An anti-sigma factor antagonist from Pseudomonas poses a problem of mixed chemistry. At this site, its strands present hydrophobic side chains and backbone groups available for hydrogen bonding, while nearby loops and a helix carry acidic residues.

Target sequence: MSPMTYFLNDALVVNLDGELDAKSVHDLRPCFEELADAGKSVVLDMSEVSFIDSSGIGAIVFLYKRLVARQFSVSVIGLRPQPRELFMMLRINKTIACHDNLKAFLGRQAHKVAV

Starting nanobody: EVQLVESGGGLVQTGGSLRLSCTASGSTFSSYSYGWYRQVPGTQYELVAGINSNGKALYEDSVKGRFTISRDNAKNTLYLQMNSLKPEDTGMYYCAGPKTRYILLSWGQGTQVTVSS

The predicted pose of the binder on its target:
């Protein structure tokens, strides 16, 4: 399945869906290689992702390490119950920023400056 | 590398409709994702709608139910049907296509949409 990637502000937003398992990660690898080389921070929209396993986590960590090495960030939005629980269990949420939705990602940075 | 030409913009009253078209010059239009962006003067670009090669569409929340993105692969043409237009929809609308296989960073020159009260 082909993810949809679009540009917003300084970042690339990647709309993922379905299950992030070994099969889908294999299909996503060319996209993640492009994202790692794009020279932009990345937001992974997981609001339509129902399931993630260790292969899916490994793909996200790969992208994170590649982007951080080049001074870019990875954020995740819209974690559903199963992916959220796995992120928390593996403490991925302590390393990769997680927000409820795209507006929360964009708005919290702007509103915080106003104080 | 892809060349994109938008058309169909104009002046319309609140509640009206417009259909934007974008013709892509390229050999493999059917294999790529495309989208529509807009810019209200003095603001940043925002994605209005996107459509992948399988026909799956994504919409910005404020246009859901009012706008419809579609593609005609035989004509290498992307469409945006805009219904129930509001003054907030006023802006320059850009067709976006692939710079790389997955990343929409190639843009047309834009077409102006103005919605009057």
């Amino acid at each position: 399945m082909s993810p949809m990637t679009y540009f917003l502000n300084d970042a690339l937003v990647v709309n993922l869906d379905g299950e992030l398992d070994a099969k889908s990660v294999h299909d996503l690898r060319p996209c993640f290689e492009e994202l790692a080389d794009a020279g932009k921070s990345v937001v992974l929209d997981m609001s339509e992702v129902s399931f993630i396993d260790s292969s899916g986590i490994g793909a996200i960590v790969f992208l994170y390490k590649r982007l951080v090495a080049r001074q870019f960030s990875v954020s995740v939005i819209g974690l559903r119950p199963q992916p959220r629980e796995l992120f928390m269990m593996l403490r991925i949420n302590k390393t990769i920023a997680c927000h409820d939705n795209l507006k929360a990602f964009l708005g919290r940075q702007a509103h915080k400056v106003a104080v | 590398e892809v060349q994109l030409v938008e058309s169909g913009g104009g002046l319309v009253q609140t509640g009206g409709s417009l259909r934007l078209s974008c013709t892509a010059s390229g050999s493999t239009f059917s294999s790529y994702s495309y989208g529509w962006y807009r810019q209200v003067p003095g603001t940043q670009y925002e994605l209005v709608a996107g459509i992948n090669s399988n026909g799956k569409a994504l919409y910005e929340d404020s246009v859901k139910g009012r706008f419809t993105i579609s593609r005609d692969n035989a004509k290498n043409t992307l469409y945006l049907q805009m219904n129930s237009l509001k003054p907030e929809d006023t802006g320059m609308y850009y067709c976006a296509g692939p710079k790389t296989r997955y990343i929409l960073l190639s843009w047309g020159q834009g077409t102006q949409v103005t919605v009057s009260s």

All structures and outcomes here are computed, not measured. Numbering runs sequentially along each chain, without an antibody scheme.

At the start, the binder's framework residues Y37 and L47 meet target F7 and Y6. CDR2 reaches target M4, N15, D17 and E48, while CDR3 lies against the helix bearing P30, C31 and E34. Each round modifies the parent, the best design so far.

In round 1, K56R yields a binder predicted to grip more firmly than the parent, and it is kept. The CDR2 lysine forms salt bridges with target D17 and E48. Arginine preserves both and adds hydrogen bonds to the backbone and side chain of target N15, plausibly because its broad guanidinium group can serve several acceptors at once.

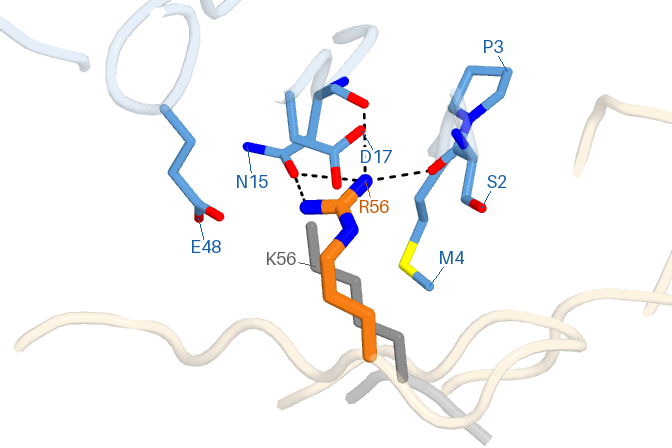
K56R near target N15, D17 and E48, with the old side chain gray, the new one orange and target residues blue. Here and below, any dashes link polar atoms that lie close in one sampled model; only those that persist from model to model count as bonds in the text.

The N52W+Y102S variant of round 2 is expected to bind far less strongly. In the parent, N52 in CDR2 touches target M4 and hydrogen-bonds to the S2 backbone, while Y102 in CDR3 covers the helix. The variant cannot be placed reliably, and neither replacement can be blamed separately.

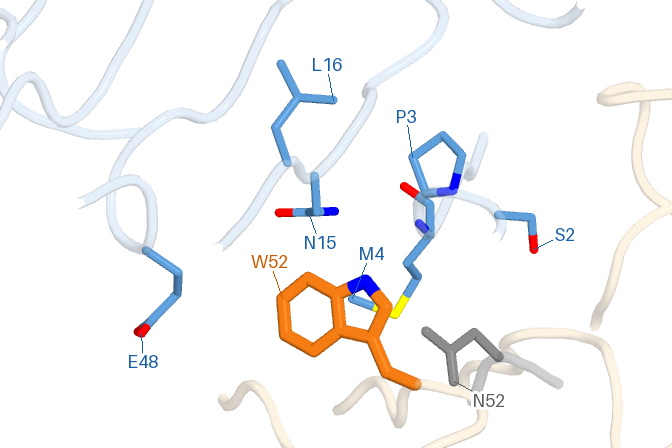
N52W beside target S2, M4 and N15.

Round 3, Y102G, in short: much worse predicted binding. The tyrosine rests against target P30, C31 and E34, and without it no dependable complex emerges. Glycine presumably gives up that buried surface and may also loosen the loop.

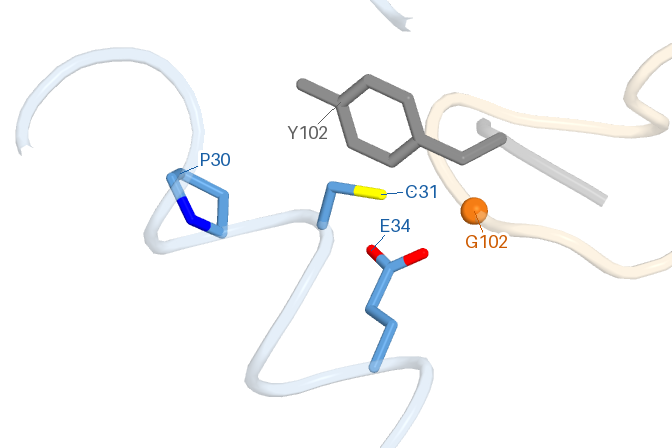
Y102G with target P30, C31 and E34.

In round 4, Y102K gives a far weaker modelled grip than the parent's. Lysine could in principle pair with target E34, but the binder finds no convincing position. A flexible, charged chain seems a poor substitute for a flat ring against proline and cysteine.

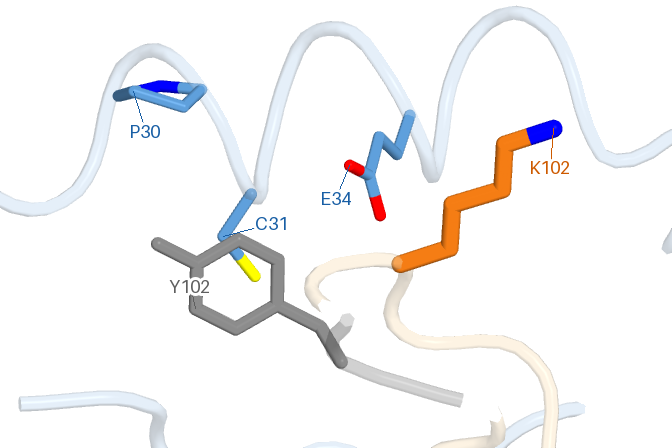
Y102K facing target P30, C31 and E34.

The R56S variant of round 5 is predicted to bind far less strongly. Its placement is uncertain, but serine is neutral and probably too short to reproduce the arginine's bonds to target N15, D17 and E48.

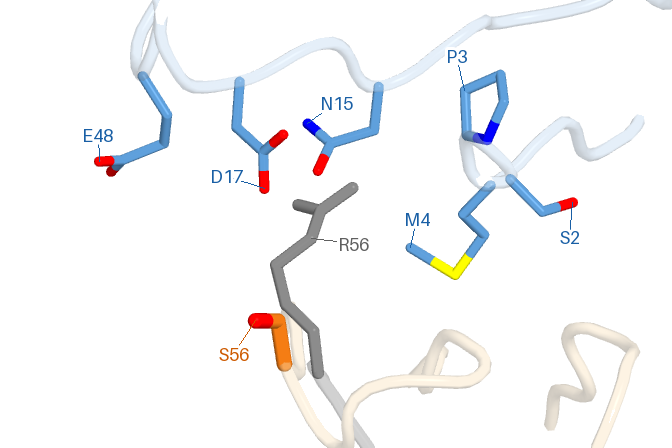
R56S near target N15, D17 and E48.

For L58N in round 6, the forecast is much worse binding. This CDR2 leucine nestles among target M4, Y6 and N15, whereas the variant has no reliable fit. Asparagine is similar in size, which suggests that the cost lies in burying a polar amide against largely nonpolar neighbours.

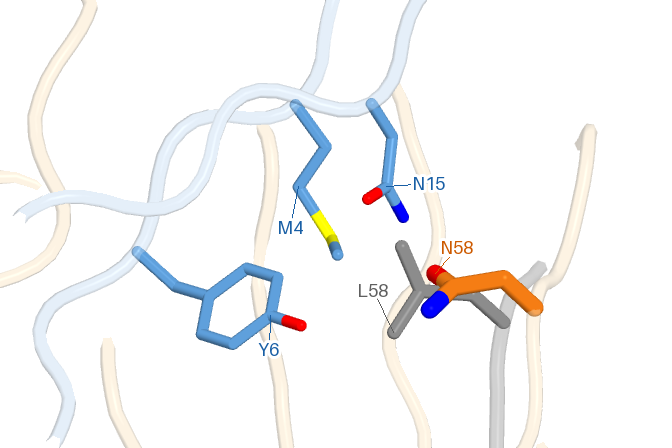
L58N among target M4, Y6 and N15.

In round 7, L105G yields a firmer predicted grip and is carried forward. The CDR3 leucine leans on target F7, which glycine only grazes. Elsewhere, binder K99 now meets F7, I103 reaches target T5, and Q44 hydrogen-bonds to target N9. Binder Y37 loses its packing against F7, and R101 and Y102 lose backbone bonds to target E34. Glycine may let the loop settle differently, repaying the contacts surrendered.

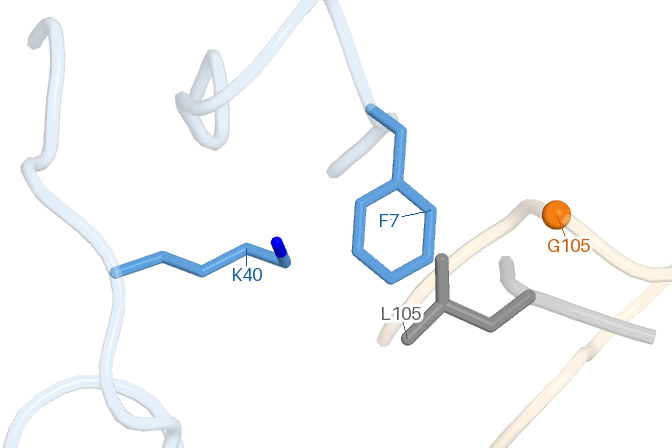
L105G with target F7 and K40.

The R56S+T100G variant of round 8 is expected to bind far less strongly. It removes both the arginine's salt bridge to target D17 and the hydrogen bond from T100, in CDR3, to target E34. No trustworthy arrangement remains, and this round alone cannot divide the blame.

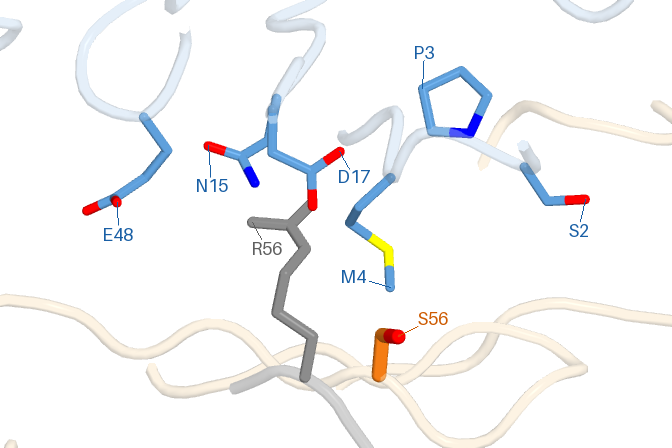
R56S beside target S2, N15 and D17.

Round 9, T100A, in brief: worse predicted binding. Threonine both lies against target E34 and hydrogen-bonds to it, while alanine scarcely reaches it. A hydroxyl donating to the carboxylate is probably what makes this position useful.

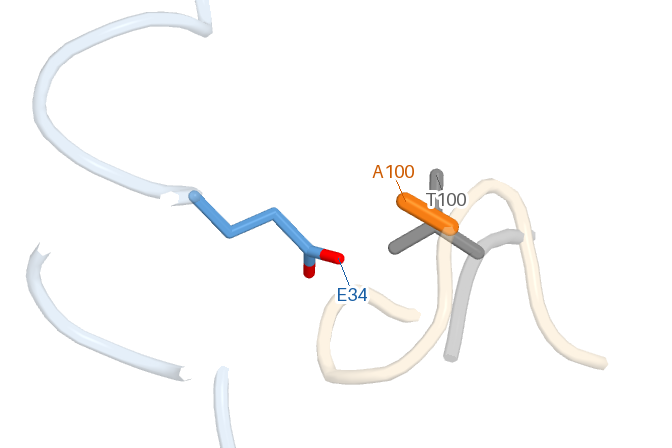
T100A next to target E34.

In round 10, S33N yields a binder modelled to grip about as firmly as the parent, and it is not retained. The CDR1 serine only brushes target M4. Asparagine brushes P3 as well, but makes no substantial contact.

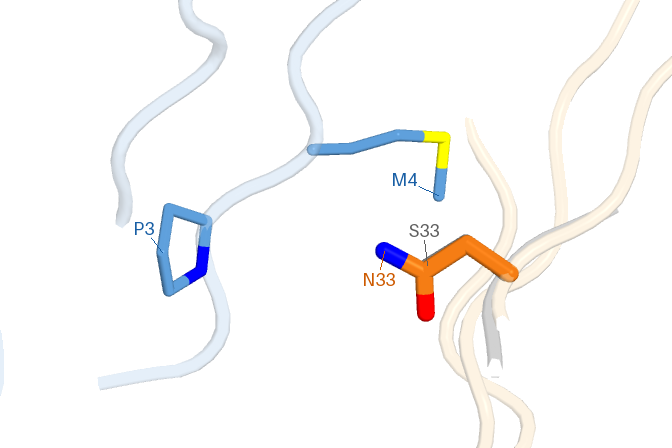
S33N near target P3 and M4.

The L58A variant of round 11 is predicted to bind much less strongly. Alanine loses target Y6 and hardly reaches M4 and N15, and binder K99 slips from target F7. Together with L58N, this suggests that the position needs both bulk and hydrophobicity.

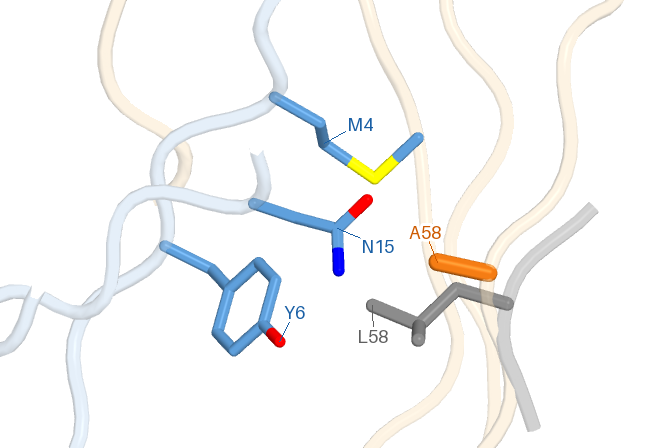
L58A among target M4, Y6 and N15.

For R56S in round 12, now on the parent carrying G105, the prediction is worse binding. Serine makes no lasting contact where arginine engages target S2, N15 and D17, and binder L58 loses target Y6. The drop is smaller than in round 8, implying that T100G adds its own cost there.

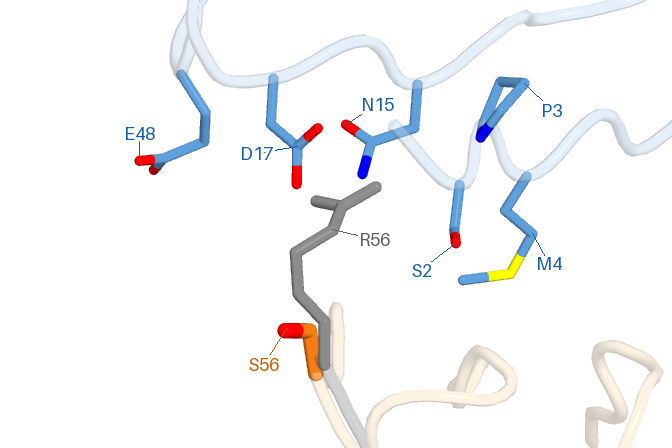
R56S with target S2, N15, D17 and E48.

In round 13, N54G leaves the computed grip about as firm as before, and the parent stands. This CDR2 asparagine only skims target S2, so there appears to be little to lose. Glycine makes no steady contact, and a new bond from binder R56 to the target N15 backbone brings no evident benefit.

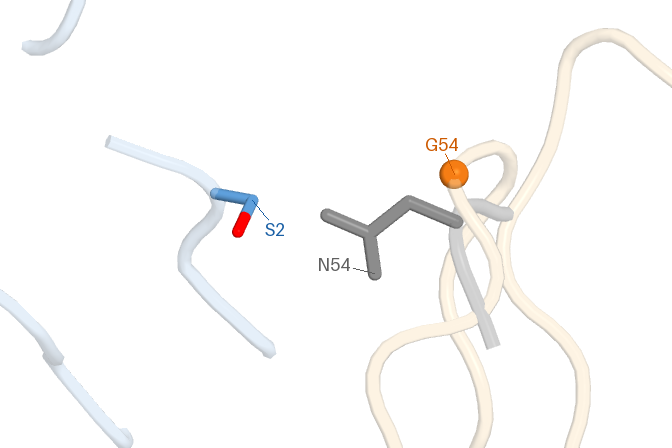
N54G beside target S2.

The S33N+N52K variant of round 14 is predicted to bind more strongly and becomes the parent. K52 keeps the bond to the target S2 backbone, lies along S2 and M4, hydrogen-bonds to N15 and forms a salt bridge with D17. Binder N33 now bonds to the target P3 backbone and, like binder L104, presses against M4. Among the losses, binder R56 gives up its bond to N15, and L58 its contact with target Y6. Since S33N alone changes little, the lysine seems necessary to the gain, although the two may cooperate.

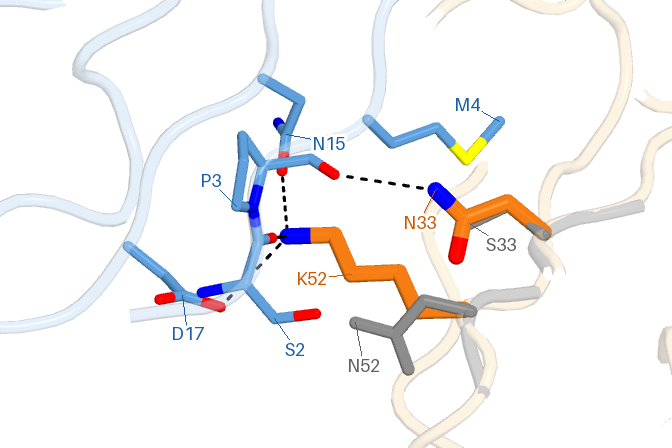
S33N+N52K with target S2, P3, M4, N15 and D17.

Round 15, I103G, in short: far worse expected binding. This CDR3 isoleucine touches target T5, F7, L12 and E34, spanning strand and helix. The variant cannot be positioned with confidence, perhaps because glycine leaves that partly hydrophobic space empty.

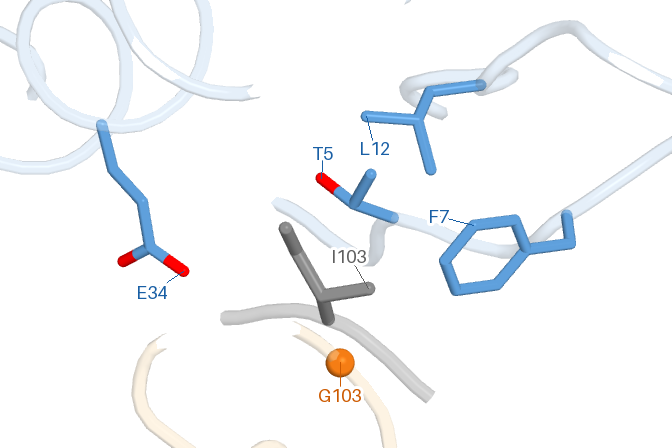
I103G, laid onto the earlier design's pose, with target T5, F7, L12 and E34.

In round 16, G50S+I103Y yields a binder predicted to grip about as firmly as the parent, and neither replacement is kept. S50 in CDR2 gains contact with target M4, while Y103 retains target T5 and L12 and trades F7 and E34 for Y6. Elsewhere, binder R56 loses its bridge to target D17, and Y102 loses target P30. Gains and losses may cancel, but another large side chain appears tolerable at 103.

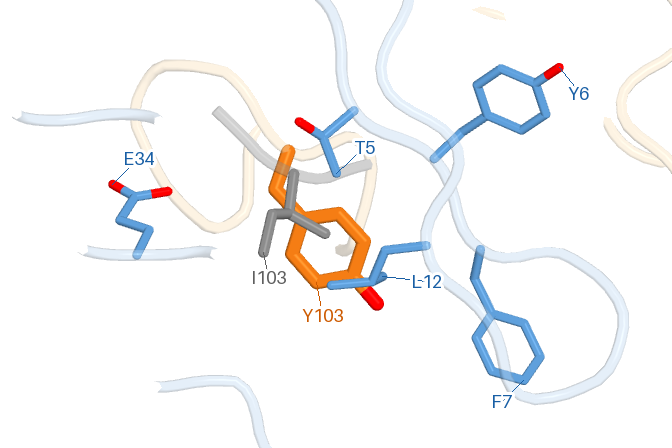
I103Y among target T5, Y6, F7, L12 and E34.

The Y34A variant of round 17 is expected to bind about as strongly, so the parent is unchanged. Either residue at this CDR1 position has only marginal contact with target M4, which may explain why a whole ring can go unmissed.

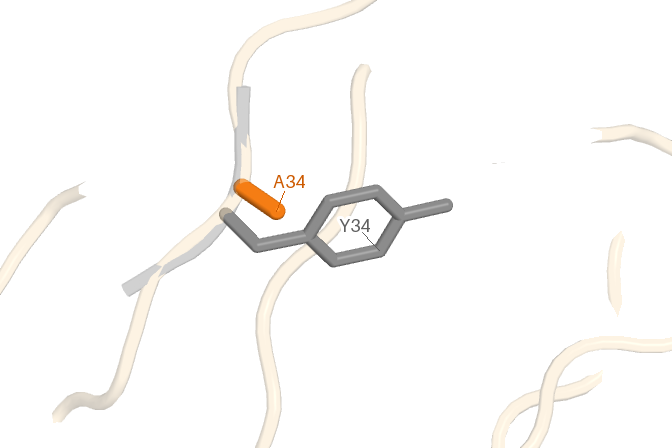
Y34A, with no target residue close enough to be drawn.

For G50D+K52I in round 18, the forecast is much worse binding. Isoleucine cannot reproduce the lysine's polar bonds to target S2, N15 and D17, and aspartate brings negative charge near M4 on an already acidic surface. Either could be harmful, but they are not tested separately and no reliable complex emerges.

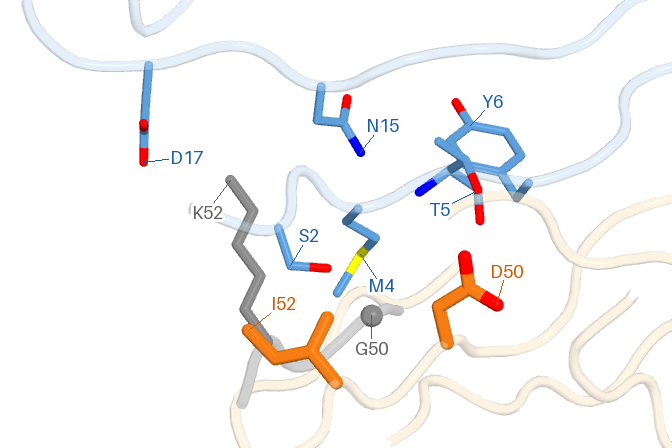
G50D+K52I near target S2, M4, N15 and D17.

In round 19, K99E yields a binder predicted to grip more firmly, and it is kept. In this CDR3 position, lysine and glutamate alike only graze target F7, and binder Q44 loses its contact with target N9. The contacts do not explain the gain.

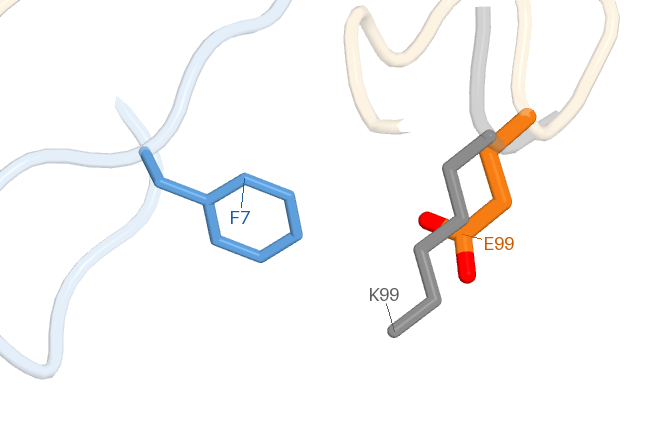
K99E beside target F7.

The best design is S33N+N52K+K56R+K99E+L105G, with a confidently modelled interface and far better predicted binding than the start.

Final sequence: EVQLVESGGGLVQTGGSLRLSCTASGSTFSSYNYGWYRQVPGTQYELVAGIKSNGRALYEDSVKGRFTISRDNAKNTLYLQMNSLKPEDTGMYYCAGPETRYILGSWGQGTQVTVSS

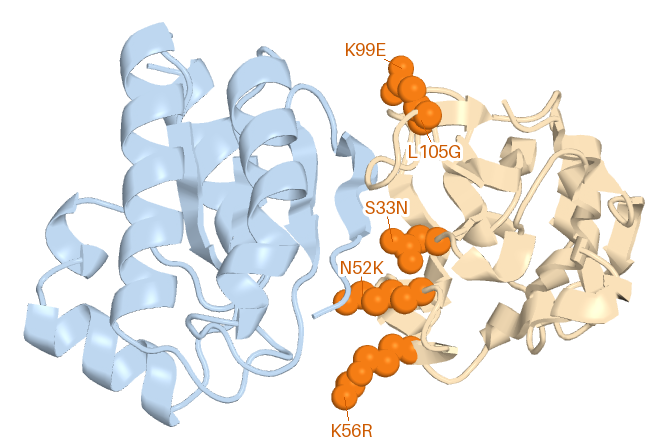
The final complex, with the target pale blue, the binder pale orange and side chains that differ from the start as orange spheres.

The predictions favor long, positively charged hydrogen-bond donors at binder positions 52 and 56, facing target N15, D17 and E48, accompanied by N33 at the target P3 backbone. They also favor hydrophobic bulk: leucine at 58 against target M4, tyrosine at 102 against P30 and C31, and a large side chain at 103 beside T5. Threonine at 100 supplies a hydroxyl for target E34.

Glycine is preferred to leucine at binder position 105, and glutamate to lysine at 99, the latter for no visible reason. In the final model, the backbones of binder Y102 and L104 pair with that of target T5, while the unvaried framework residues Y37 and L47 cover target Y6. The changes to avoid are shortening 56, making 58 small or polar, removing the hydroxyl at 100, and stripping the ring from 102 or the bulk from 103.